The target was a DUF1934 domain-containing protein from Falseniella ignava.

Target sequence: MKRQSVEVKVKQLIRYSHCDEWEVEELSCEGIYTELKSYRKIEYQDAMQRNVSLKWANDAQIDHLEIRMPEYTLQFKHQLTTQTPYMTPQGLWLLDVHTNQLAYQASSDYVSLDIAYQLSVPQGPLGEYQFQLQFNH

Starting minibinder: MEIKPKRFSSFNIPGVPETVLILEFENGEYLILIYRPNKEKGKFYYSKDENVKEKDIEEGIKILKELIKQ

The two are predicted to dock like this:
């Protein structure tokens, strides 16, 4: 079992379905990295101080990644669509999460994750997203 | 014929500080509103069906602003 504090760099690019421009968000913060036989996990707080947890299999290649938030969990499966139920005060929403690309690079002291995906609701698409996370350990 | 809102839903998208409001009108058309806070000022984005008018967008923005205050 390995568990240590690391500096996490996160970059997100968002293009809403009715816009031509990409919005960019960047964050550098302290996170907790956990490495076990079966999986790896990185935990940090986003810019709104919400707890974010990424979890993936401890393998050289991955085809699935989970991002857990307090309200729901996103499942990313390379080139597949998953559904995430999200309960709001106004009722249950179903988010379709389509993963265009799931890229993973890891060495003995470095992790890089790149997720390109699209979100939609039954009423229509919300946008295109790129999530990039890196840290040294 | 007047477009009357039938329902709405709101949520925050993970990893992005935003709020989404979806208004479904009685005629089956939609208005999707997105609020993005940023360092200087928040921005509103929208996507709408053909018969949704600017006054409907303005009313939807008022609703979204009240939800953000809660």
């Amino acid at each position: 079992m390995k568990r240590q504090s690391v500096e996490v760099k996160v970059k997100q690019l968002i293009r809403y379905s009715h816009c031509d421009e990409w919005e960019v968000e960047e964050l550098s913060c302290e996170g907790i990295y956990t490495e076990l036989k079966s999986y790896r996990k990185i935990e940090y707080q986003d810019a709104m101080q919400r707890n974010v947890s990424l979890k993936w299999a401890n393998d050289a290649q991955i085809d699935h990644l989970e991002i857990r938030m307090p309200e729901y969990t996103l499942q990313f499966k390379h080139q597949l669509t998953t559904q995430t139920p999200y309960m709001t005060p106004q009722g249950l929403w179903l988010l379709d999460v389509h993963t265009n690309q799931l890229a993973y690079q890891a060495s003995s002291d470095y992790v890089s994750l790149d997720i390109a995906y699209q979100l939609s609701v039954p009423q229509g698409p919300l946008g295109e997203y790129q999530f990039q996370l890196q840290f040294n350990h | 014929m007047e477009i009357k809102p039938k329902r709405f839903s709101s949520f925050n998208i993970p990893g992005v500080p935003e709020t989404v409001l979806i208004l479904e009108f009685e005629n089956g058309e939609y208005l999707i509103l997105i609020y993005r806070p940023n360092k200087e000022k928040g921005k509103f984005y929208y996507s709408k069906d053909e018969n949704v008018k600017e006054k409907d967008i303005e009313e939807g923005i008022k609703i979204l602003k009240e939800l953000i205050k809660q």

All structures and binding effects described here were computed, and none was measured.

The first design gave the binder isoleucine in place of Asn12, leucine in place of Glu18 and glutamine in place of Ile22, and ranked worse than the start. On strand 1, Asn12 had made backbone hydrogen bonds to target Tyr72 and Tyr86. On strand 2, Glu18 had hydrogen-bonded to target Tyr16, and Ile22 had rested against target Trp93, Val121 and Gln123. The new complex could not be modelled reliably.

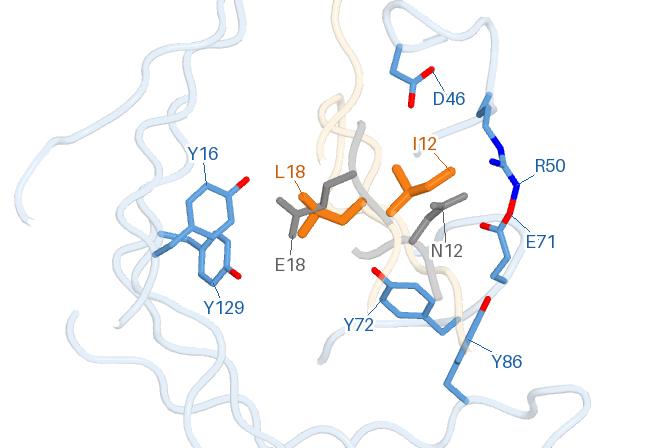
Isoleucine in place of Asn12 and leucine in place of Glu18 (old side chains gray, new orange), with target Tyr16, Tyr72 and Tyr86 in blue. Here and below, any dashes link polar atoms that lie close in one sampled model; a bond that most other predictions lack is treated as absent in the text.

Asparagine in place of Ile13, with glutamine in place of Ile22, also ranked worse. Binder Ile13, on strand 1, had nestled against target Leu119 and Tyr129. Making hydrophobic contacts polar was plausibly costly, though no dependable structure emerged.

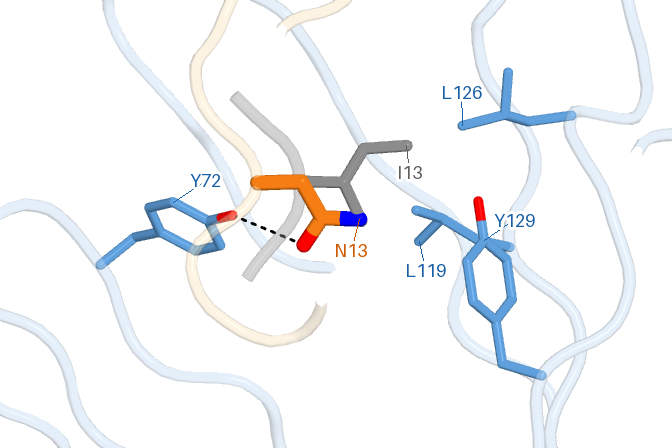
Asparagine in place of Ile13, with target Leu119 and Tyr129.

With leucine in place of Ile22 and asparagine in place of Arg36, the design ranked worse. Its placement was uncertain, but a short, neutral asparagine could not reproduce the salt bridge from Arg36, on binder strand 3, to target Glu25.

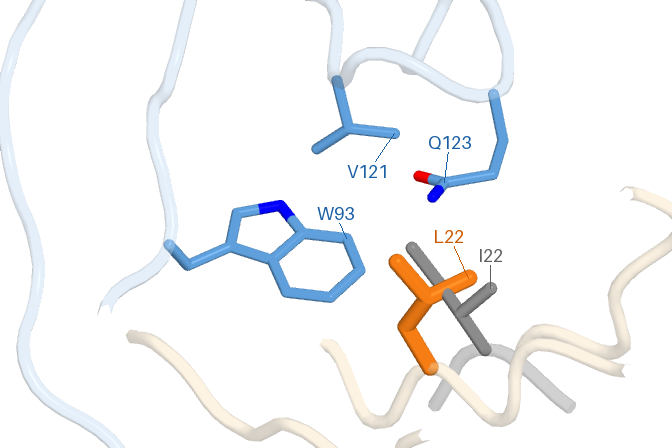
Leucine in place of Ile22, with target Trp93, Val121 and Gln123.

Next came alanine in place of Ile13, tyrosine in place of Arg36 and lysine in place of Leu67, which ranked worse. Leu67, in the binder's helix, had made no lasting target contact. Lost bulk at 13 or lost charge at 36 may have mattered, but the binding geometry was unresolved.

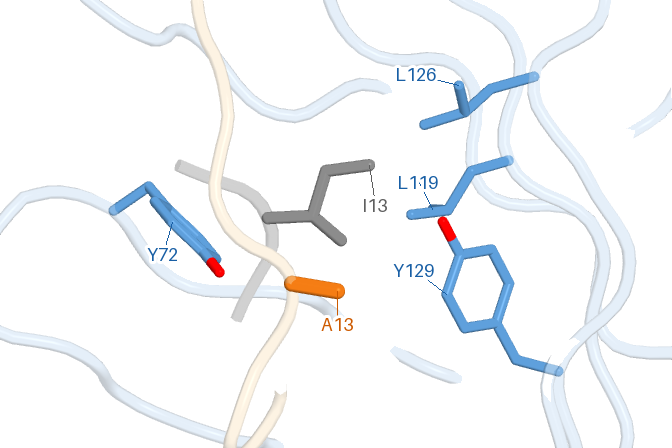
Alanine in place of Ile13, with target Leu119 and Tyr129.

Leucine in place of Phe8, aspartate in place of Tyr30 and threonine in place of Ile32 ranked far worse. Binder Phe8 had leaned on target Gln90 from strand 1, while the other two lay by target Gln123 on strand 3. No convincing complex formed, perhaps because that strand became more polar.

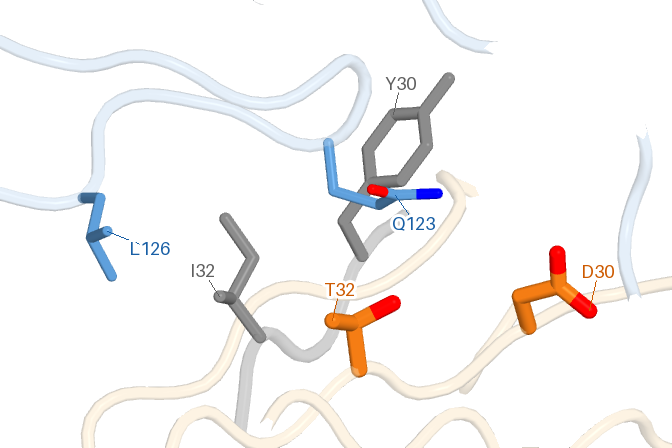
Threonine in place of Ile32 and aspartate in place of Tyr30, with target Gln123 and Leu126.

Glutamate in place of Ser10 and isoleucine in place of Glu18 ranked better, and both were carried forward in the running best. On binder strand 1, Ser10 had only grazed the target, whereas Glu10 made a backbone hydrogen bond to target Tyr86. Binder Ile18 gave up glutamate's hydrogen bond to target Tyr16 and merely brushed it. Elsewhere, binder Arg7 gained contact with target Trp93, and binder Gly15 a backbone hydrogen bond to target Asp46. Isoleucine's preference for strands may have helped, but neither substitution was tested alone.

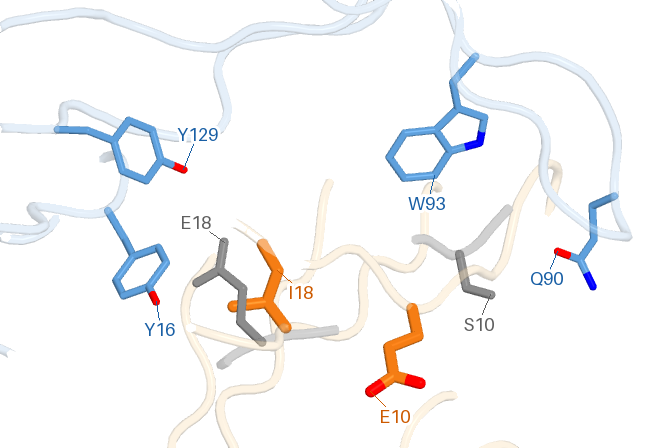
Isoleucine in place of Glu18 and glutamate in place of Ser10, with target Tyr16, Gln90 and Trp93.

Against this running best, aspartate in place of Asn12, phenylalanine in place of Tyr45 and methionine in place of Lys48 ranked far worse. Binder Asn12 had contacted target Arg50 and Tyr72. On binder strand 4, Tyr45 had hydrogen-bonded to target Glu23, and Lys48 had skimmed target His18. Phenylalanine lacks tyrosine's hydroxyl, a possible cost that the uncertain model could not confirm.

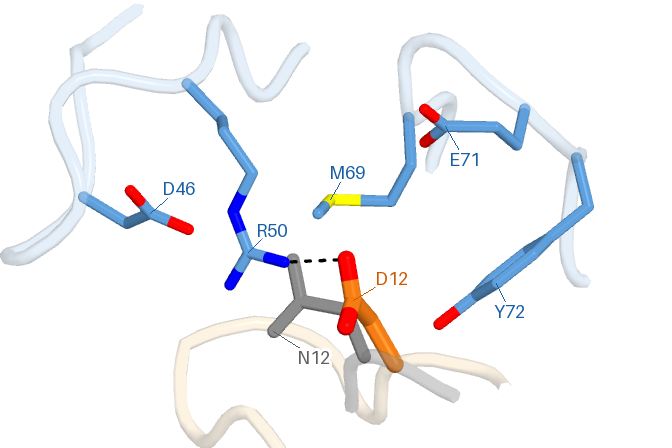
Aspartate in place of Asn12, with target Asp46, Arg50 and Tyr72.

A design with valine in place of Ile18 and phenylalanine in place of Arg36 ranked far worse. Binder Arg36 had formed salt bridges with target Glu23 and Glu25. No reliable arrangement was found, but an uncharged ring seemed a poor partner for that acidic patch.

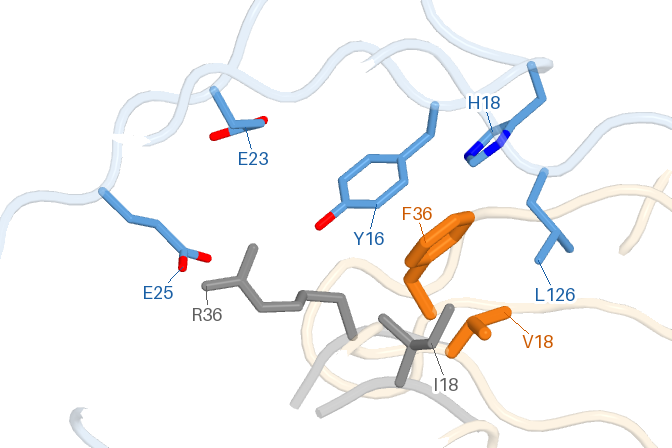
Phenylalanine in place of Arg36 and valine in place of Ile18, with target Tyr16, Glu23 and Glu25.

Threonine in place of Phe8, histidine in place of Tyr30 and tyrosine in place of Lys48 ranked worse. Their respective contacts with target Gln90, Gln123 and His18 were essentially unchanged and did not explain the drop.

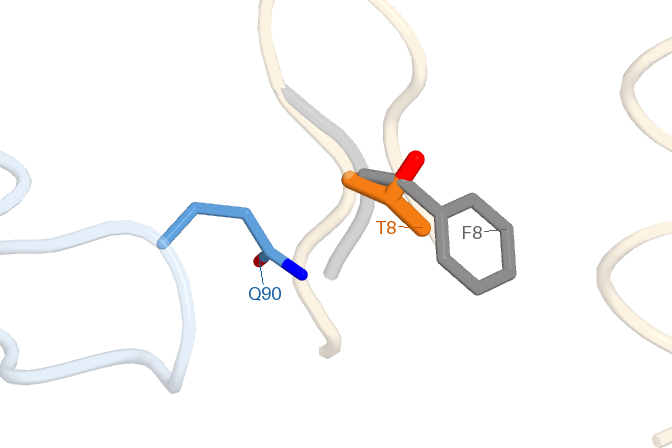
Threonine in place of Phe8, with target Gln90.

Glutamate in place of both Arg7 and Pro17, plus tyrosine in place of Phe8, ranked about the same, so the running best stayed. Binder positions 7 and 8 lost steady contact with the target. On strand 2, Pro17 had rested on target Met48, whereas glutamate sat near the like-charged target Asp46. Other contacts came and went, without clearly explaining why these apparent costs were tolerated.

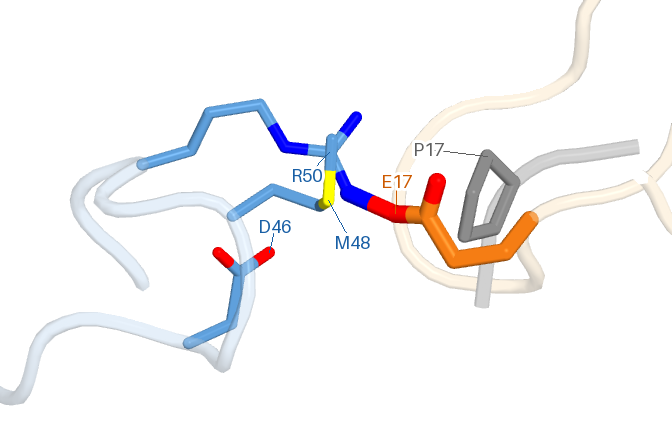
Glutamate in place of Pro17, with target Asp46, Met48 and Arg50.

Pairing tryptophan in place of Glu10 with histidine in place of Arg36 ranked far worse. The model was too uncertain to show whether the backbone bond from position 10 to target Tyr86 survived. Histidine, shorter and mostly neutral, probably could not maintain arginine's salt bridges.

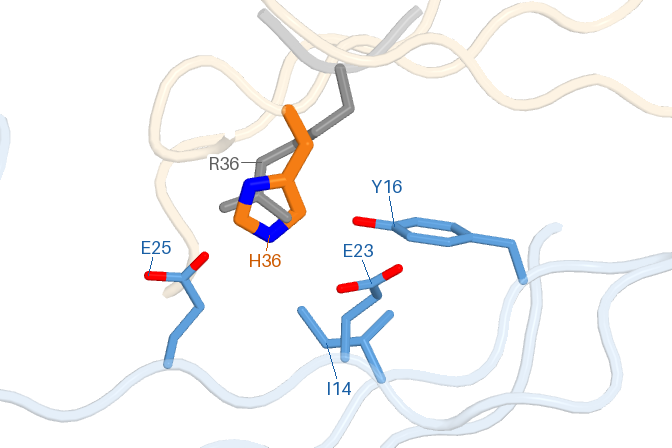
Histidine in place of Arg36, with target Glu23 and Glu25.

Leucine in place of both Ile18 and Ile32, with isoleucine in place of Lys48, ranked far worse. Binder Ile32 had fitted against target Gln123 and Gly124, while the others had made only light contact. Leucine branches farther from the backbone and may have suited these strands less, though there was no trustworthy complex to inspect.

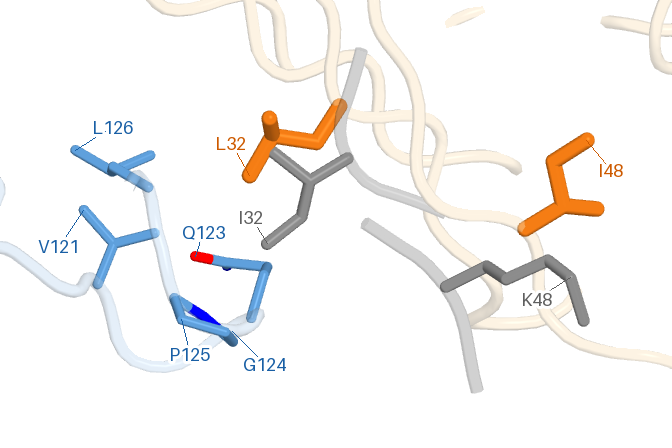
Leucine in place of Ile32 and isoleucine in place of Lys48, with target Gln123 and Gly124.

The design carrying lysine in place of Arg7, proline in place of Val20 and valine in place of Ile32 ranked far worse. Binder Arg7 and Val20 had both lain against target Trp93. The new contacts were unclear, but proline lacks a backbone amide hydrogen and may have disrupted strand 2.

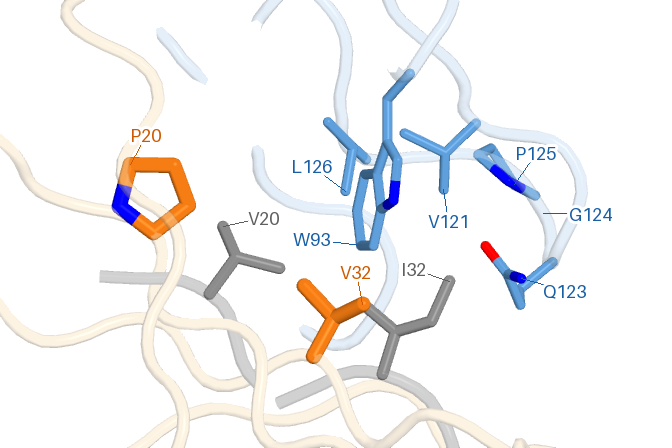
Valine in place of Ile32 and proline in place of Val20, with target Trp93, Gln123 and Gly124.

Tyrosine in place of Ser9, isoleucine in place of Asn12 and phenylalanine in place of Tyr45 ranked worse. Binder positions 9 and 12 kept their partners. Phe45 still met target Tyr16 and Cys19 but lost the hydrogen bond to target Glu23, and binder Arg7 left target Trp93. Those losses may have outweighed a new contact between binder Phe11 and target Leu126.

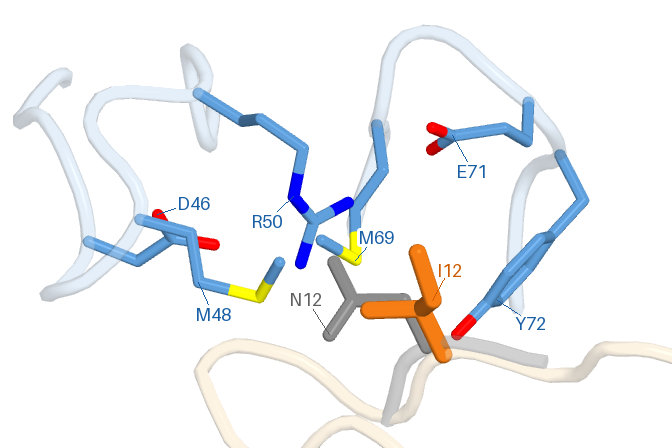
Isoleucine in place of Asn12, with target Arg50 and Tyr72.

With methionine in place of Arg7 and histidine in place of both Ser9 and Lys48, the design ranked about level and was not kept. Binder Met7 lost arginine's hydrogen bond to the backbone of target Leu92 but lay along target Thr88, Gln90 and Trp93. Binder His9 traded contact with target Trp93 for a hydrogen bond to target Tyr86. These strand 1 exchanges may have cancelled out.

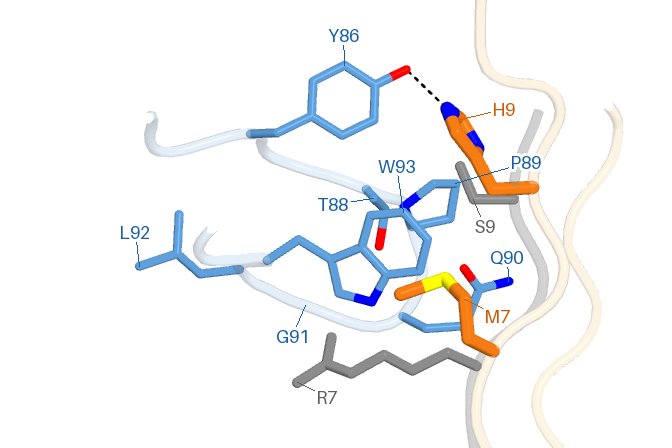
Histidine in place of Ser9 and methionine in place of Arg7, with target Tyr86, Thr88 and Trp93.

Asparagine in place of Glu10, valine in place of Ile32 and phenylalanine in place of Tyr45 ranked far worse. Binder Asn10 retained the backbone bond to target Tyr86, but the smaller Val32 no longer reached target Gly124, and Phe45 again lacked the bond to target Glu23. Either loss could have contributed, despite gains elsewhere.

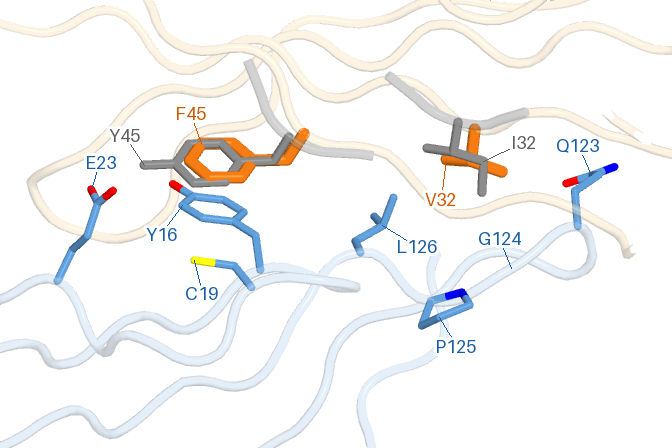
Valine in place of Ile32 and phenylalanine in place of Tyr45, with target Glu23, Gln123 and Gly124.

Tyrosine in place of Phe8, leucine in place of Pro14 and isoleucine in place of Tyr30 ranked far better, and this design became the running best. In the loop between binder strands 1 and 2, Pro14 had touched target Met69 and made a backbone hydrogen bond to target Gln12. Leucine kept both, reached target Ile67, Leu74 and Phe131, and added a backbone bond to target Tyr72.

Binder Tyr8 and Ile30 made only glancing contacts, so filling this hydrophobic pocket was the likeliest explanation, although no design isolated it. Elsewhere, binder Ser9 gained a hydrogen bond to target Trp93, while binder Arg36 lost its salt bridge to target Glu23.

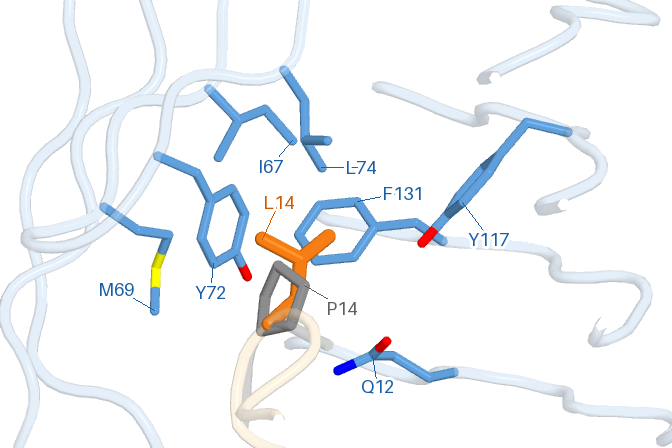
Leucine in place of Pro14, with target Ile67, Met69, Leu74 and Phe131.

From there, aspartate in place of Tyr8 and phenylalanine in place of both Leu14 and Tyr46 ranked worse. Binder Phe14 occupied the same pocket but lost the backbone bond to target Tyr72, perhaps because of its bulk. On strand 4, Phe46 stayed against target His18 but lost the hydrogen bond joining their backbones.

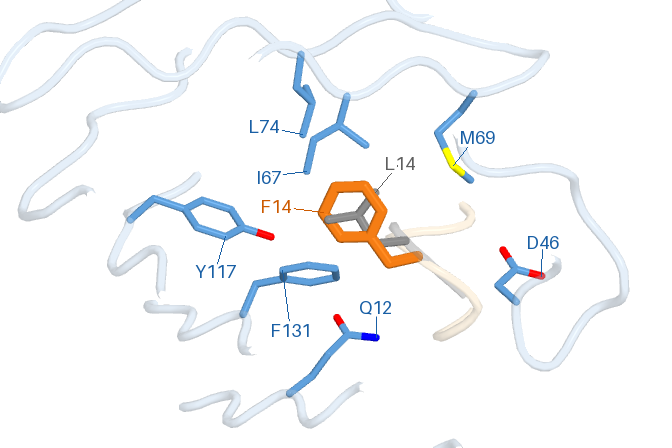
Phenylalanine in place of Leu14, with target Ile67, Met69, Leu74 and Phe131.

Asparagine in place of Leu14 and histidine in place of Tyr46 ranked worse too. Binder Asn14 kept the backbone bonds and hydrogen-bonded to target Tyr117, but lost target Ile67, Met69 and Leu74, suggesting that a polar bond was a poor trade for hydrophobic contact. Binder His46 lost its hydrogen bonding to target His18, another possible cost.

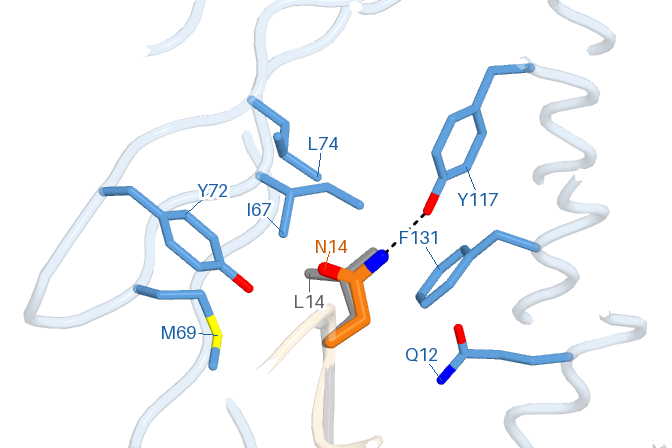
Asparagine in place of Leu14, with target Tyr72, Tyr117 and Phe131.

The best design overall carried Tyr8, Glu10, Leu14, Ile18 and Ile30. It ranked far better than the start, and its interface was predicted with confidence.

Final sequence: MEIKPKRYSEFNILGVPITVLILEFENGEILILIYRPNKEKGKFYYSKDENVKEKDIEEGIKILKELIKQ

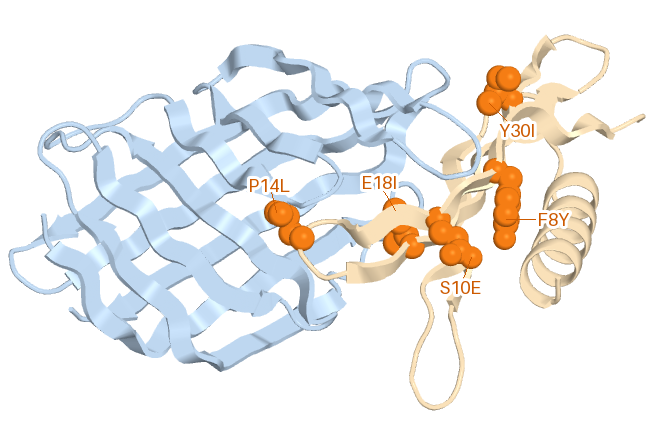
The final complex, with the target pale blue, the binder pale orange and side chains that differ from the start as orange spheres.

For this target, the predictions favored a medium-sized aliphatic side chain at binder position 14, reaching target Ile67, Met69, Leu74 and Phe131 while its backbone stayed hydrogen-bonded. Hydrophobic binder residues carried much of the remaining interface: Phe11, Val20 and Ile22 around target Trp93, Ile13 against target Leu119 and Tyr129, Ile18 and Ile34 on target Tyr16, and Ile32 beside target Gln123 and Gly124.

The favored polar contacts paired positive binder residues, Arg36 and Lys43, with target Glu25 and Glu23. They also included hydrogen bonds from binder Asn12 to target Tyr72 and Tyr86, from binder Tyr45 to target Glu23, and from binder Tyr46 to target His18.

Because substitutions always came in groups, the warnings remained inferences. The predictions disfavored designs that removed the charge at binder position 36 or the hydroxyl at 45, made 13, 14 or 22 polar, put an aromatic ring at 14, replaced Ile32 or Tyr46, or introduced proline at 20.